The starting design was an 80-residue minibinder with no reliably predicted position on its target, ribonuclease P protein component 1 from the DPANN group. Nothing was tested at the bench: all structures and binding effects here were computed.

Target sequence: MKHKLSDVLKHEFVGREIEIISCTNPSLVGKKGVVVDETKNTFTIDEKGTFKKVLKSHIIFRTKFQGKVLEIDGKELVFRPEDRIKRR

Starting binder: MEEEVFNFPRFTVIPIREPNWLEIVIRKRGSEREFIWDISVPPSKVSVKKIEERDNRAHIEVLIEGELFSLEVDENFRVQ

Predicted complex (target, then binder):
Amino acid sequence: MKHKLSDVLKHEFVGREIEIISCTNPSLVGKKGVVVDETKNTFTIDEKGTFKKVLKSHIIFRTKFQGKVLEIDGKELVFRPEDRIKRR
Amino acid sequence: MEEEVFNFPRFTVIPIREPNWLEIVIRKRGSEREFIWDISVPPSKVSVKKIEERDNRAHIEVLIEGELFSLEVDENFRVQ
């Protein structure tokens, strides 16, 4: 079953730590860092001074959200995210 | 693995092709820090259209399964 993704979509991920727990590129599994940038299709994380830009649709990652640890399939964050979240 | 290195005055860009993914490594010259674009799609489905340095920024364009993606990274590794 999906997590409460609609709640997560209302919040940006910049500034949050994530841990990649599954990825098409297996060398990324276990990497964790703070998200420093987010686009429609990508996260950029800062892992101890190395910035890694990854495609959301190819990772499952772990993060804390509202006091809970969630495992999120990054495919769920690609769909039409920006106009709902940003009101500038 | 076969590497092609693009050396510019401020950046070095290295596309690294693995069997099932492509990584584009961007390194600021004189720095130990790297920006890595991990494109988790087989390289046969990716066409690198542009790697250049312009206005003190690294500019990279790729087609991923027919869709164009652009990346522009400044000296502080800010993405545009």

A script chose the binder substitutions. Each variant was built on and compared with the template, the best design up to that point.

## V79I

V79I lengthened a valine in the binder's seventh strand, which had no known target contacts. The ranking hardly moved. The binder still lacked a definite pose, and the starting design remained the template.

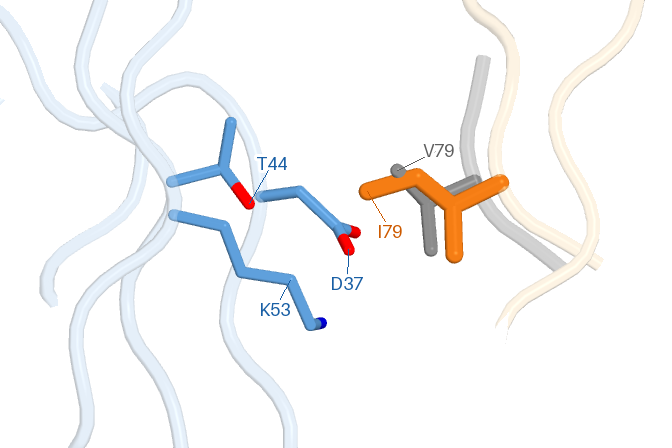
V79I beside D37, T44 and K53, with the old side chain gray, the new one orange and target residues blue. The close-ups each come from a single predicted structure, whose polar contacts are dashed; the text follows the consensus of the predictions, so the two can differ.

## I36P

I36, in the third strand and also without established partners, became proline. This variant ranked worse and was dropped. No pose emerged, but proline lacks a backbone NH and may have disrupted the strand.

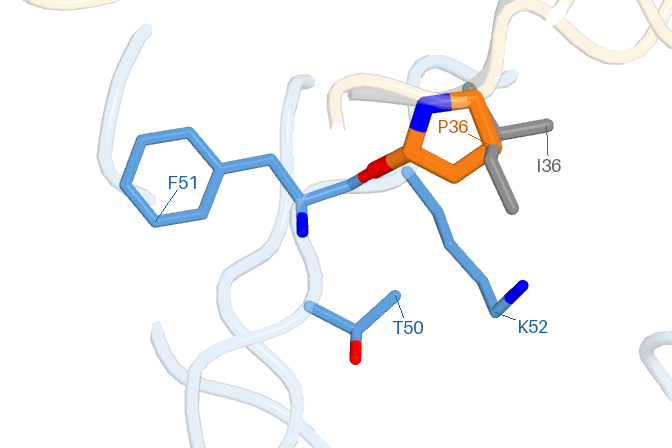
I36P with target T50, F51 and K52.

## R33V and V41L

R33V removed a positive charge and V41L enlarged a hydrophobic side chain, both at loop positions with no assignable contacts. The pair was inferior by the score and was discarded. With the binder still unplaced, no contacts could explain why.

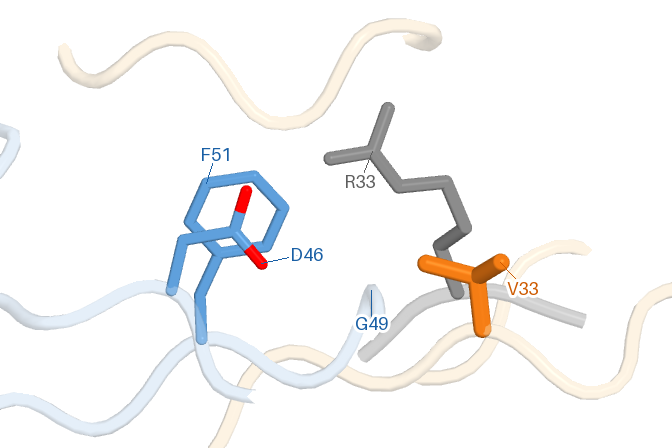
R33V with target D46, G49 and F51.

## P19R and V41T

P19R put a charge in place of a loop proline, and V41T made position 41 more polar. Neither original residue had a known partner. The result was a poorer predicted binder and was not kept. Its placement stayed uncertain, and either substitution could have been responsible.

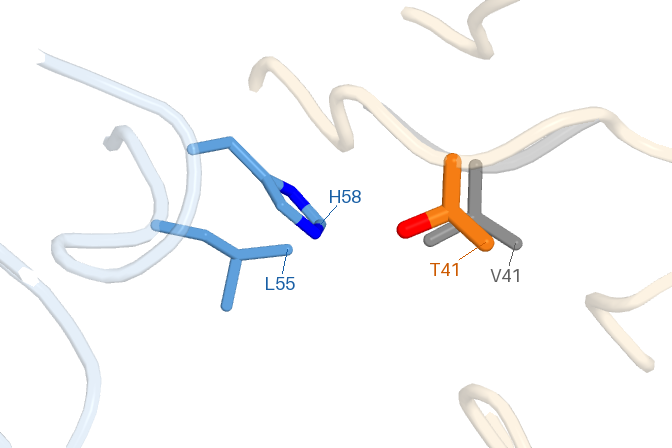
V41T with target L55 and H58.

## E23K and R33Y

E23K reversed a charge in the second strand, while R33Y made a loop residue aromatic, again at positions without defined contacts. Together they were predicted to diminish binding, so the template stood. There was still no dependable interface to interpret.

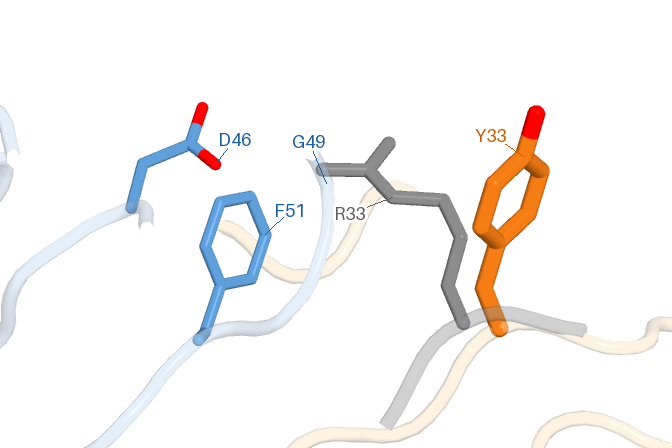
R33Y with target D46, G49 and F51.

## V41I

V41I added one carbon to the loop valine, whose partners were still unknown. The variant ranked far better and became the template. The binder now had a credible pose, with I41 resting against target H58. Isoleucine keeps valine's branching near the backbone while reaching farther, which may have suited the histidine ring. Leucine and threonine had only been tried alongside other substitutions, so neither gave a clean comparison.

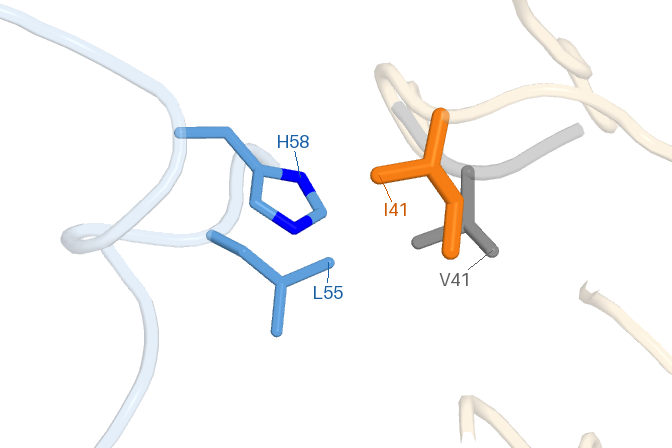
V41I with target L55 and H58.

## E23F

E23F replaced the second-strand glutamate, which hydrogen-bonded to target N25. Predicted binding fell sharply, and the variant was rejected. The pose became uncertain again. Phenylalanine cannot make that hydrogen bond, which suggests this edge of the site needed a polar partner.

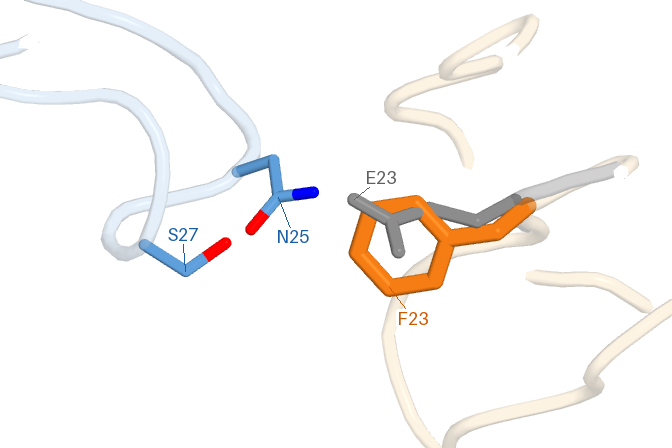
E23F with target N25 and S27.

## F35Y and W37F

Two third-strand aromatics changed through F35Y and W37F. F35 had lain against target T44, F51 and K53, and W37 against K53. The variant was predicted to bind more tightly and became the template.

Y35 kept the packing and added a hydrogen bond to target T44, F37 stayed on K53, and binder F69 gained contact with target T42. The new hydroxyl may have helped, as may the smaller ring at 37, but their effects were not separated.

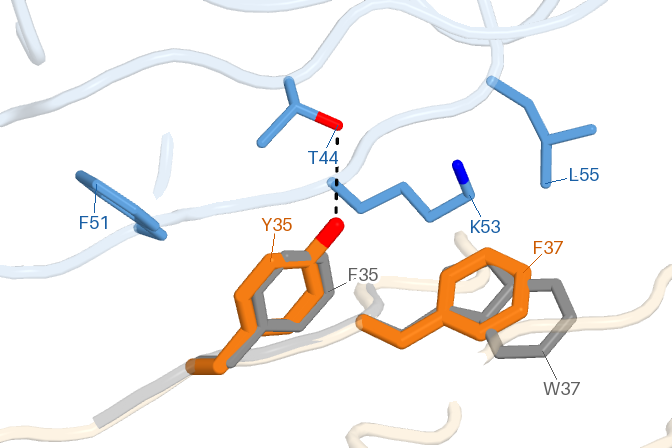
F35Y and W37F with target T44, F51, K53 and L55.

## E34Q

E34Q neutralized a third-strand residue whose backbone hydrogen-bonded to that of target F51. The variant was level by the score, leaving the template in place. Q34 kept the backbone bond, while contact with target L55 passed from binder I39 to F37. The negative charge was apparently dispensable.

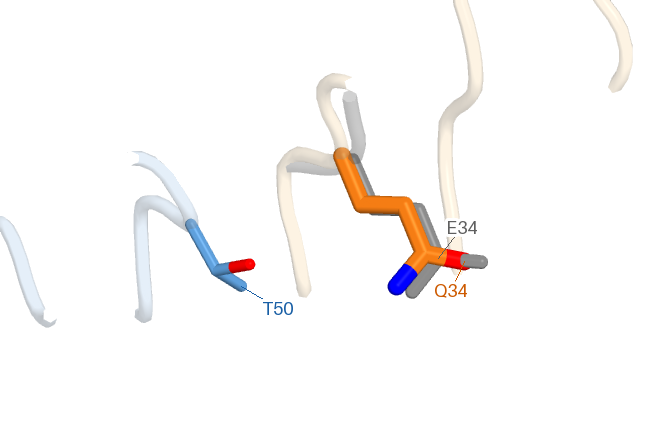
E34Q with target T50.

## S70P and F77G

S70P placed proline in the sixth strand, where serine had no lasting target contact. F77G removed a seventh-strand ring that sat against target F51. The pair ranked far worse and was abandoned.

P70 stayed out of the interface and G77 only grazed F51. Binder V79 picked up contact with F51, but Y35 lost its hydrogen bond to target T44. Lost aromatic packing, a strand distorted by proline, or both could account for the drop.

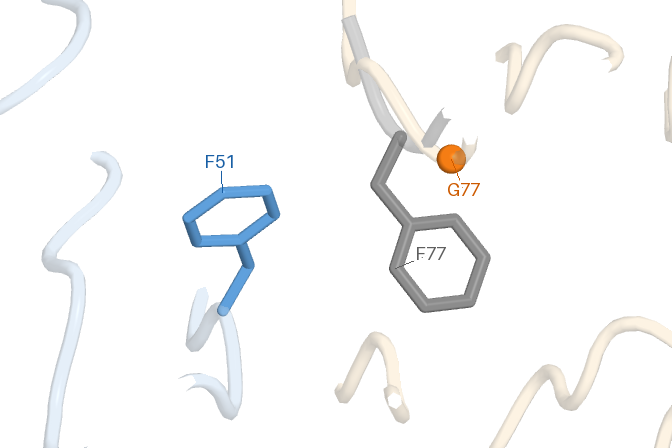
F77G with target F51.

## P9E

P9E introduced a charge at a loop position that did not consistently touch the target. Predicted binding was essentially unchanged, and P9 was retained. The glutamate found no regular partner either, as expected away from the interface.

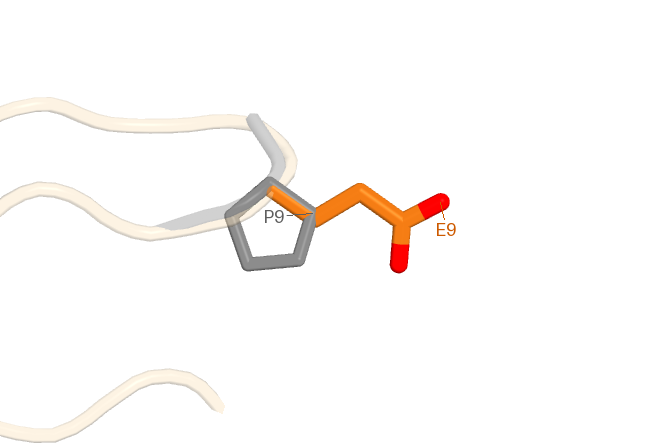
P9E, with no target residue near enough to be drawn.

## E34R and D38R

E34R and D38R turned two acidic third-strand residues basic. E34 had paired with the backbone of target F51. D38 had paired with the backbone of target K53, hydrogen-bonded to N25 and touched L28. The variant was a much poorer predicted binder and was set aside.

It no longer held a reliable pose. Arginine may have been too long for the space at 38, and the added positive charge may have been repelled by the lysine-rich target strand.

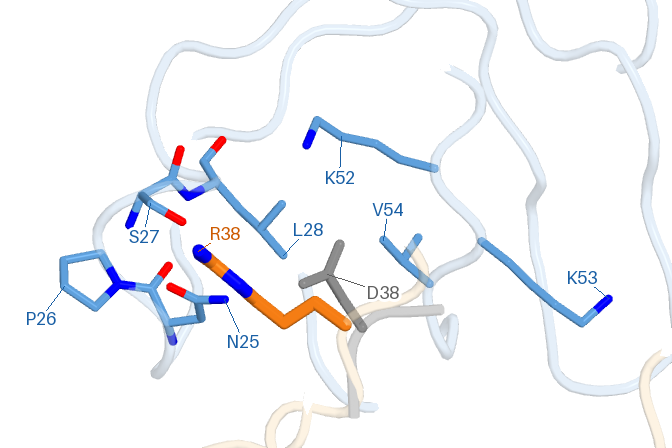
D38R, with the variant overlaid on the earlier design's pose, beside target N25, L28, K52 and K53.

## E34M and F69W

E34M changed the residue paired with target F51, and F69W enlarged a sixth-strand ring lying on target N41, T42 and L55. This combination was predicted to bind more weakly and was not adopted.

Both positions kept their contacts. However, binder I39 and I64 left target L55 as F37 reached it, and binder E67 lost its hydrogen bond to target N41. The bulkier tryptophan may have displaced its neighbors, though methionine could also have contributed.

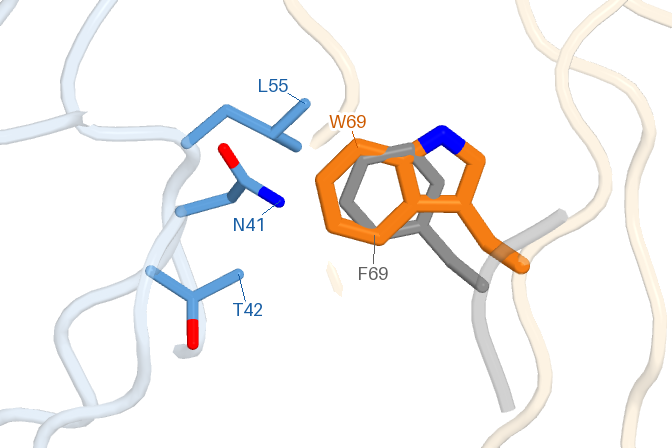
F69W with target N41, T42 and L55.

## S40L

S40L enlarged a loop serine that touched target H58 and hydrogen-bonded to it through the backbone. The variant was far inferior by the score, so serine stayed. The model could no longer place the binder with confidence. Leucine probably did not fit where the backbone came so close to the target.

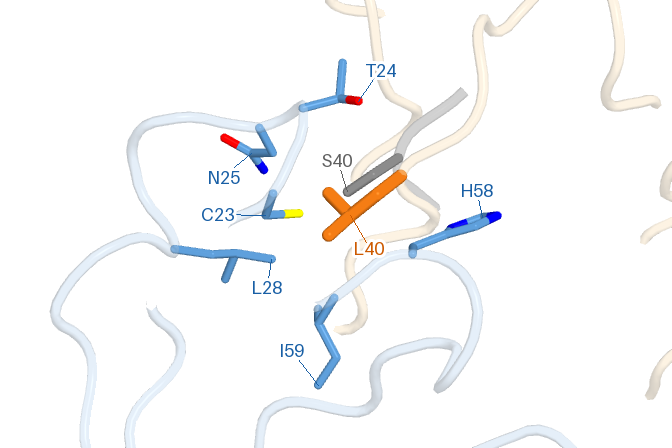
S40L, with the variant overlaid on the earlier design's pose, beside target C23, N25, L28 and H58.

## F37L and L71F

F37L and L71F swapped the residue types at third- and sixth-strand positions that both leaned on target K53. The swap ranked worse and was not carried forward.

Both new side chains still reached K53, but binder E67 lost its bond to target N41, and binder F69 came away from target T42. Moving the ring may have shifted the sixth strand.

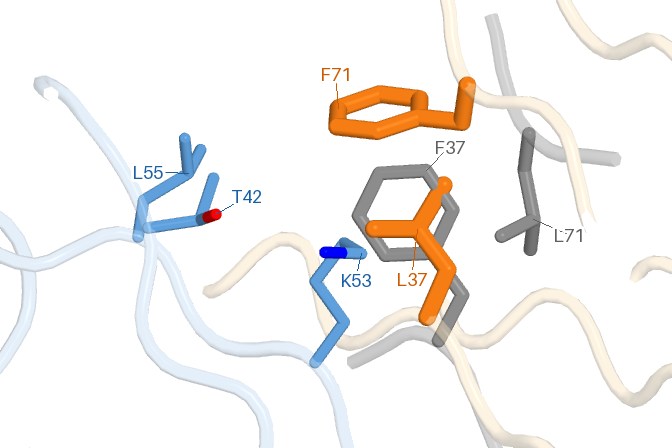
F37L and L71F with target T42, K53 and L55.

## F69V and L71V

F69V and L71V shrank two sixth-strand side chains, the first lying on target N41, T42 and L55 and the second on K53. Predicted binding stayed about the same, and the template was unchanged.

V69 only brushed T42 and L55, V71 still met K53, and binder E67 gained a salt bridge with target K40. That bridge may have offset the reduced packing.

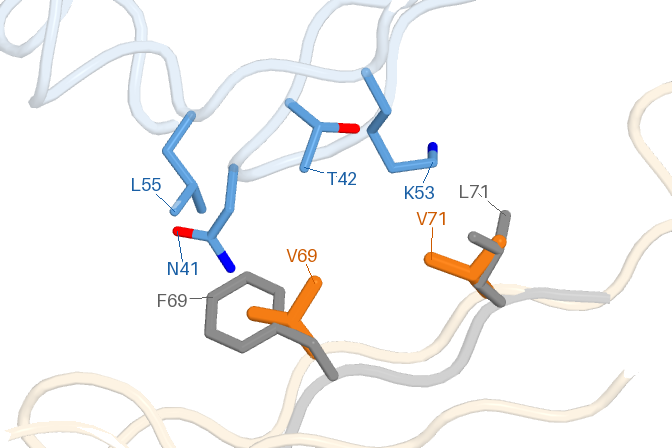
F69V and L71V with target N41, T42, K53 and L55.

## D38L and L71V

D38L replaced the aspartate that contacted target N25, L28 and the K53 backbone, while L71V shortened a side chain on K53. The substitutions were predicted to diminish binding and were dropped.

L38 kept the backbone bond and nestled against target L28, K52 and V54, and V71 stayed on K53. Yet target N25 lost its hydrogen bonds to both position 38 and binder E23. Since L71V had been tolerated alongside F69V, this polar loss was the likelier cause.

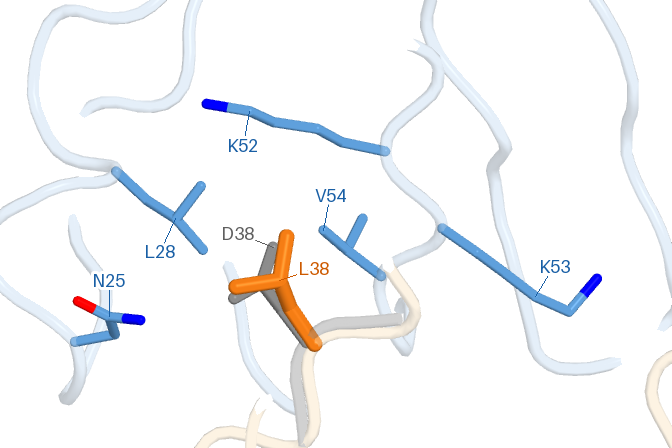
D38L with target N25, L28, K52, K53 and V54.

## E32K and V79E

E32K reversed the charge of a loop residue with no persistent target contact. V79E put an acid in place of the seventh-strand valine, which by now rested on target D37. The variant was superior by the score and became the template.

K32 remained unengaged. E79 formed a salt bridge with target K53 and a hydrogen bond to T44, despite lying near the like-charged D37. These new bonds plausibly outweighed the repulsion, although an indirect effect of K32 could not be excluded.

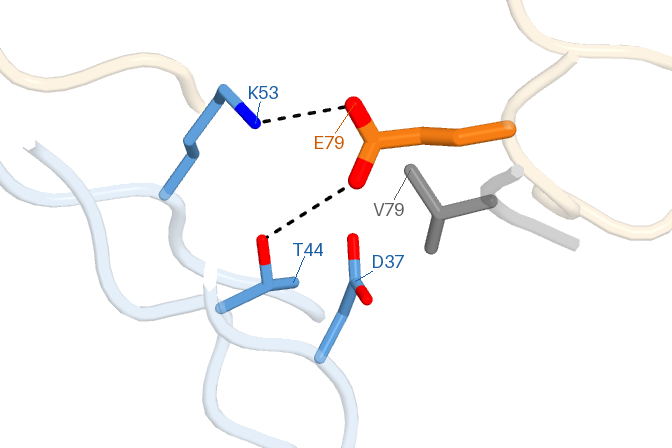
V79E with target D37, T44 and K53.

## E34R and F37W

E34R made the residue paired with target F51 basic, and F37W restored tryptophan at a position touching target K53. The variant was a poorer predicted binder, so the template was retained.

Both contacts survived, but binder E67 lost its hydrogen bond to target N41. Crowding by tryptophan or repulsion of arginine by the target's lysines might explain the decline.

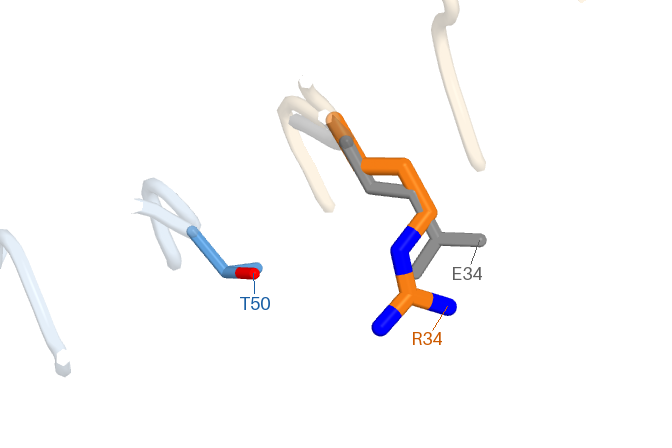
E34R with target T50.

## The resulting design

The best design carried E32K, F35Y, W37F, V41I and V79E. It ranked far better than the start and had a confidently predicted interface.

Final binder: MEEEVFNFPRFTVIPIREPNWLEIVIRKRGSKREYIFDISIPPSKVSVKKIEERDNRAHIEVLIEGELFSLEVDENFREQ

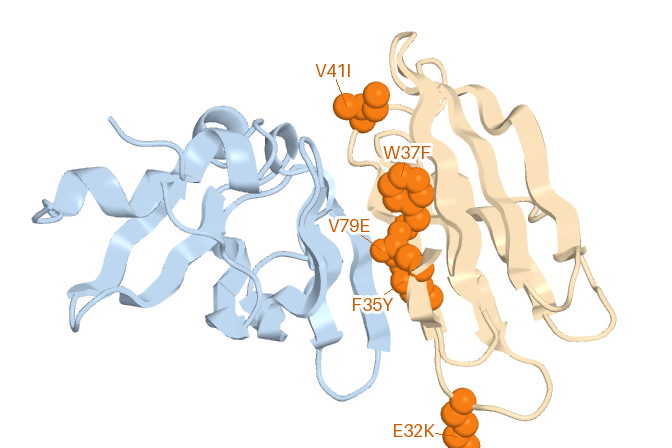
The whole final complex, with the target pale blue, the binder pale orange and side chains that differ from the start as orange spheres.

The predictions favored a binder whose third strand paired with the target's, with positions 34, 36 and 38 bonding to the backbone of target F51 and K53. Hydrophobic side chains supported this pairing: binder Y35 and F77 on target F51, Y35, F37 and L71 on K53, and I39, I64 and F69 on L55. Valines at 69 and 71 were tolerated together.

Near target H58, the models preferred a small residue at binder position 40 and isoleucine at 41. They also favored polar partners around the packed region: binder E23 and D38 for target N25, E67 for target N41, and E79 for target T44 and K53.

By the same predictions, the clearest things to avoid were phenylalanine at 23 and a bulky residue like leucine at 40. Strand prolines, arginine at 34, arginine or leucine at 38, larger rings at 37 or 69, and glycine at 77 also looked unfavorable, though most were tried only in combination.